Biochemist: The target is a DUF559 domain-containing protein from Brevibacterium.

Target sequence: MKNTIYREEFSAAGISSKTIKSALDCCLIRLCRGVYSVIRECGVKDHSRIAAFIRDVDWISFHVGKTPADLKRDFRYQTQLRALRIQSYRWYRPEDVIVGKSAAVLHGIPLYKDASQAITVRHPRSNSHTKEIIRVRDEVPAEDQVRFGHLAATSAIKTALDLIRISGQHEAFAALEWVLRQATADHFPGFNPRSGYTEKFQSEARRIIKTAFYPAVARMRSGQVTAQRMVDAIGPFSESPAESKCRLNLIALNLTGFEQQIEVRDSRGFIARVDFLNEQARTILAVDGSEKYALVGPSLFRREGEQHNRLLSLGYKVIHLSFDDVLRLNDFRDKIFTQVPELKQMVGSPDE

Starting minibinder: MRAAELIEELERARGDPERFRELARRLYEAYREEGERSASGMDFREYREFELLLRLAWLVYLDAERGERRNPRRYLRRIIRSPSGRRIVRALRR

Predicted complex (target, then binder):
Amino acid sequence: MKNTIYREEFSAAGISSKTIKSALDCCLIRLCRGVYSVIRECGVKDHSRIAAFIRDVDWISFHVGKTPADLKRDFRYQTQLRALRIQSYRWYRPEDVIVGKSAAVLHGIPLYKDASQAITVRHPRSNSHTKEIIRVRDEVPAEDQVRFGHLAATSAIKTALDLIRISGQHEAFAALEWVLRQATADHFPGFNPRSGYTEKFQSEARRIIKTAFYPAVARMRSGQVTAQRMVDAIGPFSESPAESKCRLNLIALNLTGFEQQIEVRDSRGFIARVDFLNEQARTILAVDGSEKYALVGPSLFRREGEQHNRLLSLGYKVIHLSFDDVLRLNDFRDKIFTQVPELKQMVGSPDE
Amino acid sequence: MRAAELIEELERARGDPERFRELARRLYEAYREEGERSASGMDFREYREFELLLRLAWLVYLDAERGERRNPRRYLRRIIRSPSGRRIVRALRR
């Protein structure tokens, strides 16, 4: 638990409103009305009684040596803070159902640079709009609800489908693929993508689409055609939102022949498992922001230099795509067709 | 002894550290046990309030163990008079 404290606990400990106010500029943040979190041990004598409420030293360690500006730019921190606010919010009503991006945060669905928003809920009889929470009158079918302890939220699938209207098709497609991948992986204990993908993994993903995703689309009151088309196209092999966006761009261009997560080898053995490979065009798409690249630290170029040379020796062309390169279809198209004009020949027939 | 009776005994026992400590322990245990029996039936707001009550009871007990006695009269009344506190008191009277 990330050092959550109710206002009444401070009162019970004899900590004054004046001390709380002074700590809010220093070692304390407010999560919502009546709920606080201690974020550092500050050394100010008047705040030592607040420091006695520290119960999660890992939460404190996030803040060591960082300014408020540093924390605002720290996406990992901001995601955890938003999750904490949703989970610790004190003033939910009994029939609130957490929805939209707030539900996505609870499910761990990756959202592109979604720094801060009010909690979003549906309630069968009430509307409310404050800086902490947006409540909209609506009924969520029971089949589209799950529980996080005593909290009710939309299911992972329903949450991802709702993102179509809220965040657009690119983000929703990435969310749908992430949900499918997590649900598929749950059936394979010890699953490790470094060991490669099996046909059983693909077959299980197809089964989950049929048994869980299609019924959720059928329950939608509007937007079913777009949702059905997207669910028909999802697969379990995208390992990042950037790879999902890249895949959606390939679909939008009707650009055929690319397969995901293909192992490439030479006479010396394994070279790499590449994000996208079109063997006919001898073209690899390497999408930046893959977890296999983002956690390495030093320049990926230096570590991939030997891999890159071995791929070139086999006759492959390698297109490096940043996250920005996949955000807009026109930018993506221009880059890949400029670097490998032969890909234009891989565009399928418009009537197929 | 019921939780409402324990709270009133705690107020009377503030001048007797050993008695206060024992009653504070029994208050914490009574609330914890009631919560374990009824947690699955609580909605979001009930659970948040119950969690608060349990944390306050724990603070009373910790202070008593350390020999530190804050003025518990005000927050004991808050516990008793809260919606969750009244529900727990009613449940303990049955």
């Amino acid at each position: 638990m990330k050092n959550t404290i109710y206002r009444e606990e401070f009162s019970a400990a004899g900590i004054s409103s004046k001390t709380i106010k002074s700590a809010l500029d220093c070692c304390l943040i407010r999560l919502c009305r009546g709920v606080y979190s201690v974020i550092r041990e500050c050394g100010v004598k008047d705040h030592s009684r607040i420091a006695a409420f520290i119960r999660d030293v890992d939460w404190i360690s996030f803040h060591v040596g960082k300014t408020p500006a540093d924390l605002k730019r720290d996406f990992r921190y901001q995601t955890q803070l938003r999750a904490l606010r949703i989970q610790s919010y004190r003033w939910y009503r009994p029939e609130d159902v957490i929805v939209g991006k707030s539900a996505a945060v609870l499910h761990g669905i990756p959202l592109y640079k979604d720094a801060s928003q009010a909690i979003t809920v549906r309630h069968p009889r009430s509307n409310s709009h404050t800086k902490e929470i947006i409540r909209v009158r609506d009924e969520v079918p029971a089949e589209d609800q799950v529980r996080f302890g005593h909290l009710a939220a939309t299911s992972a699938i329903k949450t991802a489908l709702d993102l179509i209207r809220i965040s657009g098709q690119h983000e929703a497609f990435a969310a749908l693929e992430w949900v499918l991948r997590q649900a598929t992986a749950d059936h394979f204990p010890g699953f490790n993508p470094r060991s490669g993908y099996t046909e059983k993994f693909q077959s299980e993903a197809r089964r989950i689409i049929k048994t869980a995703f299609y019924p959720a689309v059928a329950r939608m009151r509007s937007g079913q055609v777009t949702a059905q088309r997207m669910v028909d196209a999802i697969g379990p092999f995208s390992e990042s939102p950037a790879e999902s966006k890249c895949r959606l761009n390939l679909i939008a261009l009707n650009l055929t022949g690319f397969e995901q997560q293909i192992e490439v080898r030479d006479s010396r053995g394994f070279i790499a498992r590449v994000d996208f490979l079109n063997e006919q065009a001898r073209t690899i798409l390497a999408v930046d922001g893959s977890e296999k690249y983002a956690l390495v630290g030093p320049s990926l170029f230096r570590r991939e230099g030997e891999q890159h040379n071995r791929l070139l020796s086999l006759g492959y062309k390698v297109i490096h795509l940043s996250f920005d390169d996949v955000l807009r279809l026109n930018d993506f198209r221009d880059k890949i067709f400029t670097q490998v004009p032969e890909l234009k020949q891989m565009v399928g027939s418009p009537d197929e | 002894m019921r939780a409402a009776e324990l709270i009133e005994e705690l107020e009377r026992a503030r001048g007797d550290p050993e008695r206060f400590r024992e009653l504070a322990r029994r208050l914490y245990e009574a609330y914890r046990e009631e919560g374990e029996r009824s947690a699955s039936g609580m909605d979001f707001r009930e659970y948040r309030e119950f969690e608060l009550l349990l944390r306050l009871a724990w603070l009373v007990y910790l202070d008593a163990e350390r020999g530190e006695r804050r003025n518990p009269r005000r927050y004991l009344r808050r516990i008793i008079r809260s919606p969750s506190g009244r529900r727990i008191v009613r449940a303990l009277r049955r």

Structural biologist: All the structures and binding effects we discuss are computed predictions, not measurements.

Biochemist: If we mutate the binder's Leu56 to His, should we expect an improvement?

Structural biologist: No, expect a steep decline. Leu56, on helix 3, lies against the target's Glu8 and Glu9, and with histidine the binder cannot be placed reliably. A polar ring probably fits there less well than a flexible hydrocarbon.

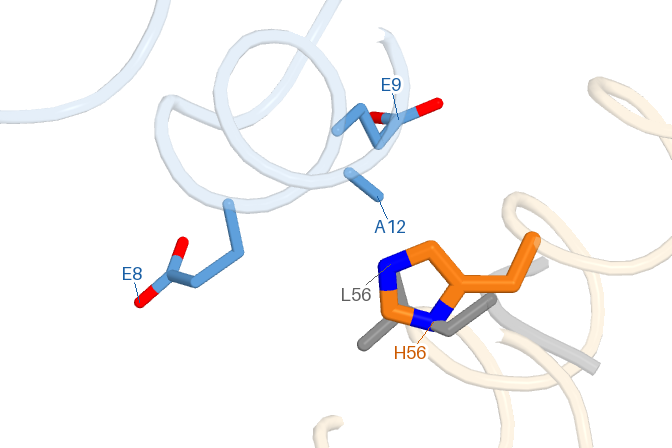
Leu56 to His, with the old side chain gray, the new one orange, and target residues Glu8, Glu9 and Ala12 blue. Only one of the repeated predictions is pictured each time, with dashes for its possible hydrogen bonds; the text follows the consensus of the predictions, so the two can differ.

Biochemist: Rate Tyr47 to Leu, Glu51 to Met and Leu52 to Phe together: helpful, harmful or neutral?

Structural biologist: Very harmful, by prediction. All three sit on helix 3. Tyr47 touches the target's His150, Glu51 hydrogen-bonds to its Tyr6, and Leu52 rests on its Tyr6 and Glu8. The variant has no convincing bound arrangement, though no single mutation can be blamed.

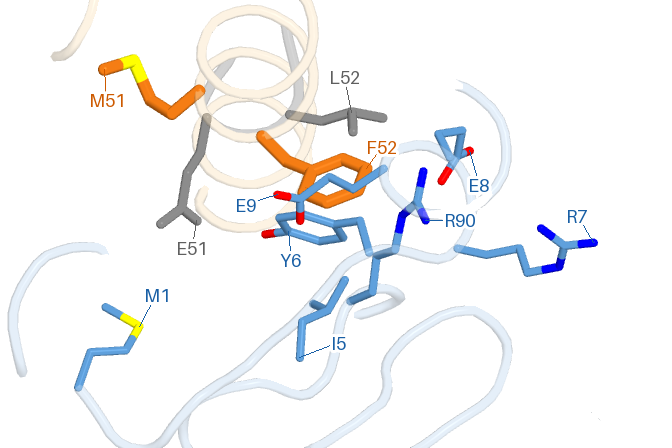
Glu51 to Met and Leu52 to Phe, laid onto the earlier pose, near target Met1, Tyr6 and Glu8.

Biochemist: Suppose I say Ile79 to Tyr would impair recognition of the target. True?

Structural biologist: Not true; predicted recognition improves, making this the best design so far. Neither residue at this helix 4 position keeps contact with the target. Elsewhere, binder Tyr75 gains contact with target Ser11, while binder Leu56 loses target Glu9. The benefit may be indirect, through how helix 4 settles.

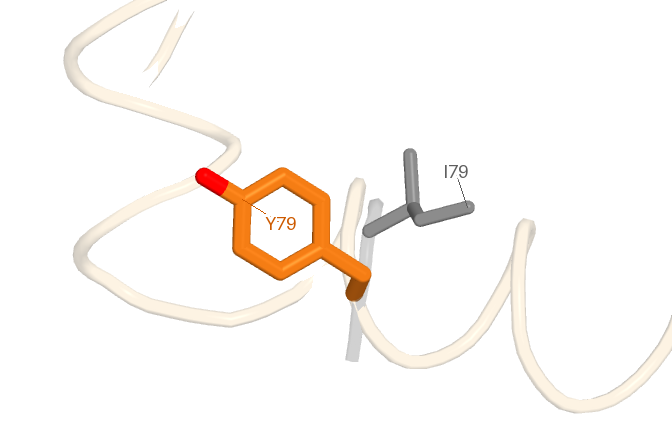
Ile79 to Tyr, with no target residue near enough to draw.

Biochemist: Keeping Tyr79, would Tyr75 to Val improve the binder?

Structural biologist: No, expect a large decline. Tyr75, on helix 4, covers the target's Glu8, Ser11 and Ala12, and with valine no dependable complex emerges. In this sequence, at least, the smaller side chain seems unable to stand in for the ring.

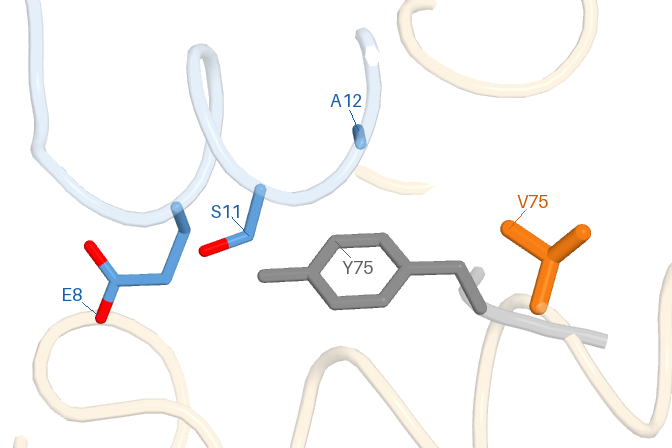
Tyr75 to Val, overlaid on the earlier pose, beside target Glu8, Ser11 and Ala12.

Biochemist: How do you rate Phe44 to Tyr, Glu51 to Asp and Leu52 to Thr?

Structural biologist: They are predicted to hurt badly. Phe44, on helix 3, meets the target's Tyr92, His150 and Leu151; Glu51 hydrogen-bonds to its Met1 backbone and Tyr6; and Leu52 touches its Tyr6 and Glu8. After the mutations, the binder's placement is uncertain. Aspartate may fall short and threonine offers less nonpolar surface, but the three effects cannot be separated.

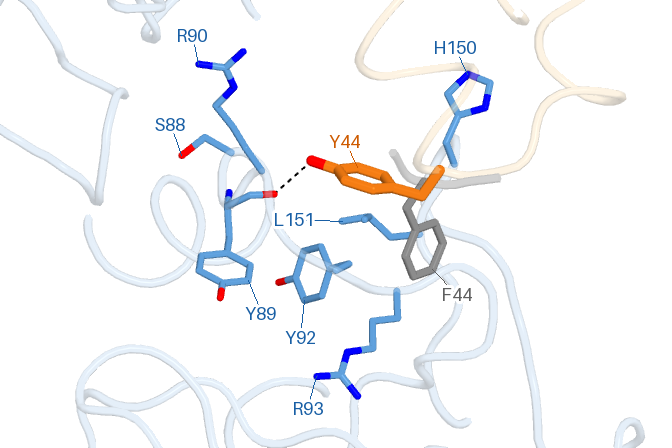
Phe44 to Tyr among target residues including Tyr92, His150 and Leu151.

Biochemist: Ala39 to Leu, Leu52 to Glu and Leu59 to Ile would impair recognition. True?

Structural biologist: True, predicted recognition suffers greatly. Ala39, on helix 2, grazes target His150, and Leu59, on helix 3, leans on target Glu9. The variant finds no settled position. Glu52 would put a negative charge beside target Glu8, a plausible cause that this round does not isolate.

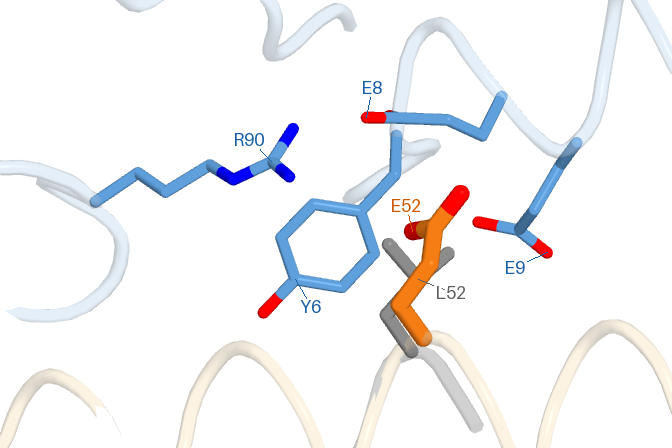
Leu52 to Glu, laid onto the earlier pose, with target Tyr6, Glu8, Glu9 and Arg90.

Biochemist: If we introduce Arg45 to Lys, should the binder improve?

Structural biologist: No, expect a decline. Arg45, on helix 3, just brushes target Tyr92, and lysine makes no lasting contact. The charge is unchanged, so reach or shape may matter, but so faint a contact explains little.

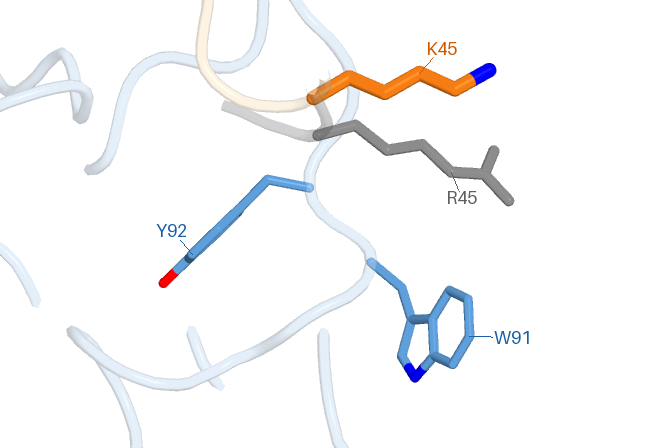
Arg45 to Lys near target Trp91 and Tyr92.

Biochemist: Do Arg45 to His, Arg73 to Met and Tyr75 to Val together help, hurt or do nothing?

Structural biologist: They help, in the prediction, and all three join Tyr79 in the best design so far. His45 hydrogen-bonds to the backbone of the target's Arg90 and sits against its Trp91, where arginine only skimmed its Tyr92. Position 73, on helix 4, has no steady contact before or after. Val75 keeps tyrosine's contacts with target Glu8, Ser11 and Ala12, and binder Arg48 gains a backbone hydrogen bond to target Tyr6. Since Val75 alone fares poorly, its effect appears to depend on its companions.

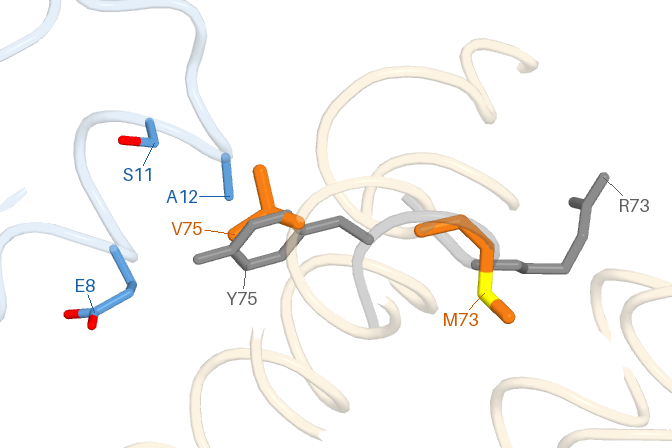
Tyr75 to Val and Arg73 to Met, with target Glu8, Ser11 and Ala12.

Biochemist: In that design, His45 to Phe would impair recognition. True?

Structural biologist: True, modelled recognition weakens. Phenylalanine only skims the target's Arg90, Trp91 and Tyr92. It lacks ring nitrogens to hydrogen-bond with the Arg90 backbone, which suggests this loop favors more than an aromatic surface.

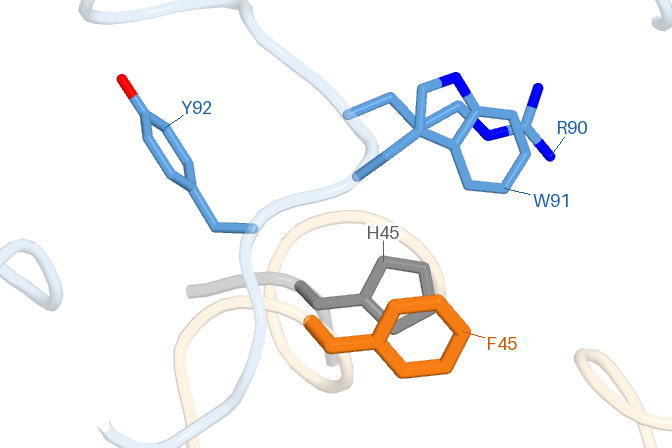
His45 to Phe beside target Arg90, Trp91 and Tyr92.

Biochemist: Should we expect a gain from Arg55 to Leu?

Structural biologist: No, expect a large loss. Arg55, on helix 3, hydrogen-bonds to the target's Thr4 backbone, lies along its Tyr6 and forms a salt bridge with its Glu9. Leucine can make neither polar interaction. The modelled binder shifts, leaving Leu55 faintly touching target Ala252, Leu253 and Arg333. Binder Glu51 also loses target Tyr6, and binder Val75 loses target Ala12, so the arginine looks like an anchor.

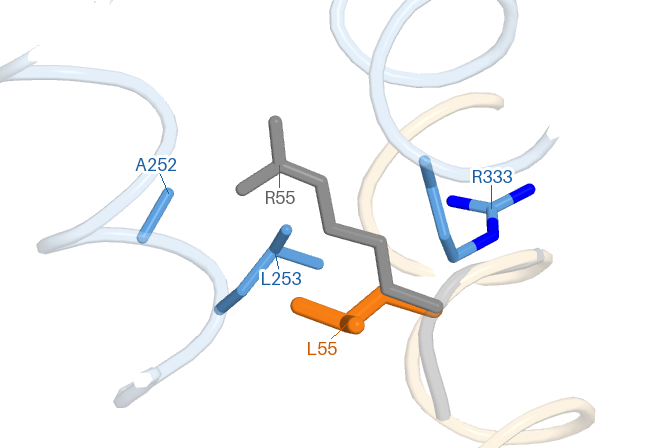
Arg55 to Leu, with the old binder laid onto the new pose, near target Ala252, Leu253 and Arg333.

Biochemist: Rate changing Val75 back to Tyr.

Structural biologist: It is predicted to hurt severely, so valine stays. Tyrosine still touches target Ser11 and Ala12 but no longer Glu8, and binder His45 loses its hydrogen bond to target Arg90. The preference has reversed: perhaps, with His45 and Met73 present, the binder sits in a way that suits the smaller residue.

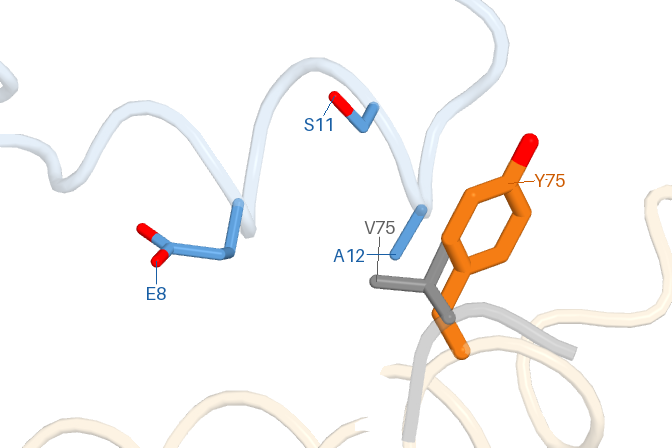
Val75 to Tyr beside target Glu8, Ser11 and Ala12.

Biochemist: Phe44 to Pro would impair recognition. True?

Structural biologist: Not true; computed recognition improves, and Pro44 is carried forward. It keeps target Tyr92 and Leu151 while giving up Gln87 and His150. A backbone hydrogen bond to target His150 now comes from binder Ala39 instead of Met42, and binder Arg48 settles against target Ser88 and Arg90. Proline is often tolerated near the start of a helix, and its compactness may let its neighbors approach.

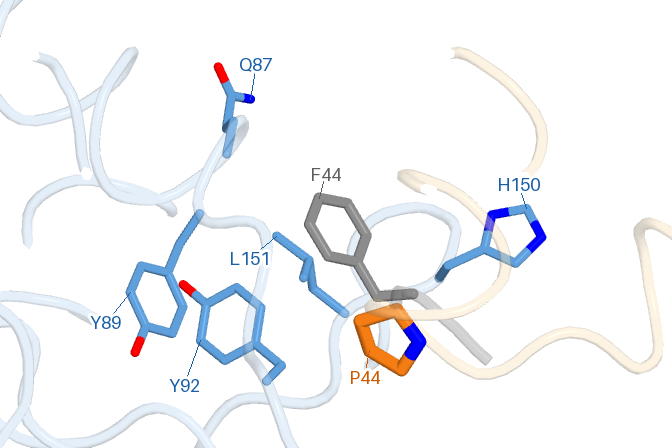
Phe44 to Pro with target Gln87, Tyr92, His150 and Leu151.

Biochemist: If we add Glu51 to Met, should we expect an improvement?

Structural biologist: No, expect a sharp decline. Glu51 hydrogen-bonds to the target's Met1 backbone and Tyr6, and with methionine no trustworthy binding mode remains. The two side chains are similar in length, so the carboxylate is probably what matters.

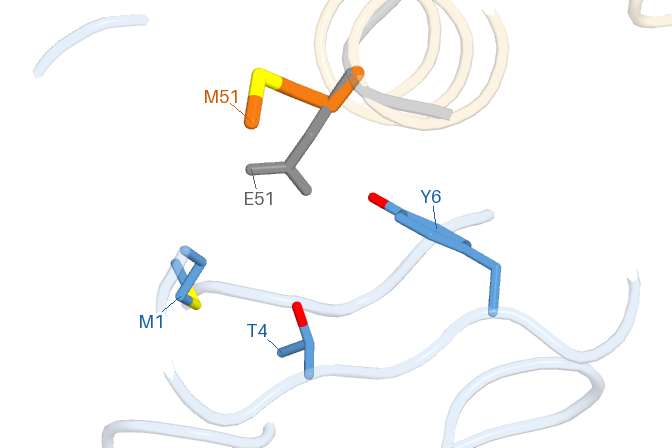
Glu51 to Met, overlaid on the earlier pose, near target Met1, Thr4 and Tyr6.

Biochemist: Which design ranks highest overall?

Structural biologist: The one with Pro44, His45, Met73, Val75 and Tyr79. It is predicted to be far better than the start, with a confidently modelled interface.

Its sequence: MRAAELIEELERARGDPERFRELARRLYEAYREEGERSASGMDPHEYREFELLLRLAWLVYLDAERGERRNPMRVLRRYIRSPSGRRIVRALRR

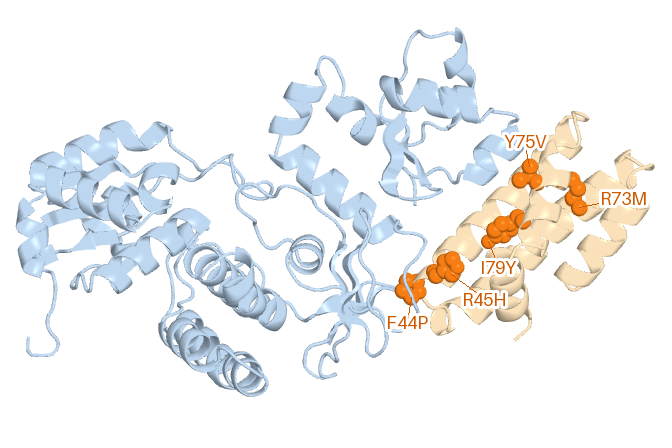
The whole final complex, with the target pale blue, the binder pale orange and side chains that differ from the start as orange spheres.

Biochemist: What does this target want from a binder?

Structural biologist: The predictions favor an interface carried by helix 3: a carboxylate at 51 for the target's Met1 and Tyr6, arginine at 55 for its Thr4 and Glu9, and leucines at 52 and 56 against its Glu8, though 52 is never mutated alone. At the helix's start, they favor compact proline at 44 against target Tyr92 and Leu151, and hydrogen-bonding histidine at 45 for the target's Arg90 backbone.

On helix 4, they favor tyrosine at 79, and valine at 75 when His45 and Met73 accompany it. They argue against nonpolar replacements at 51 and 55, histidine at 56, and lysine or phenylalanine at 45.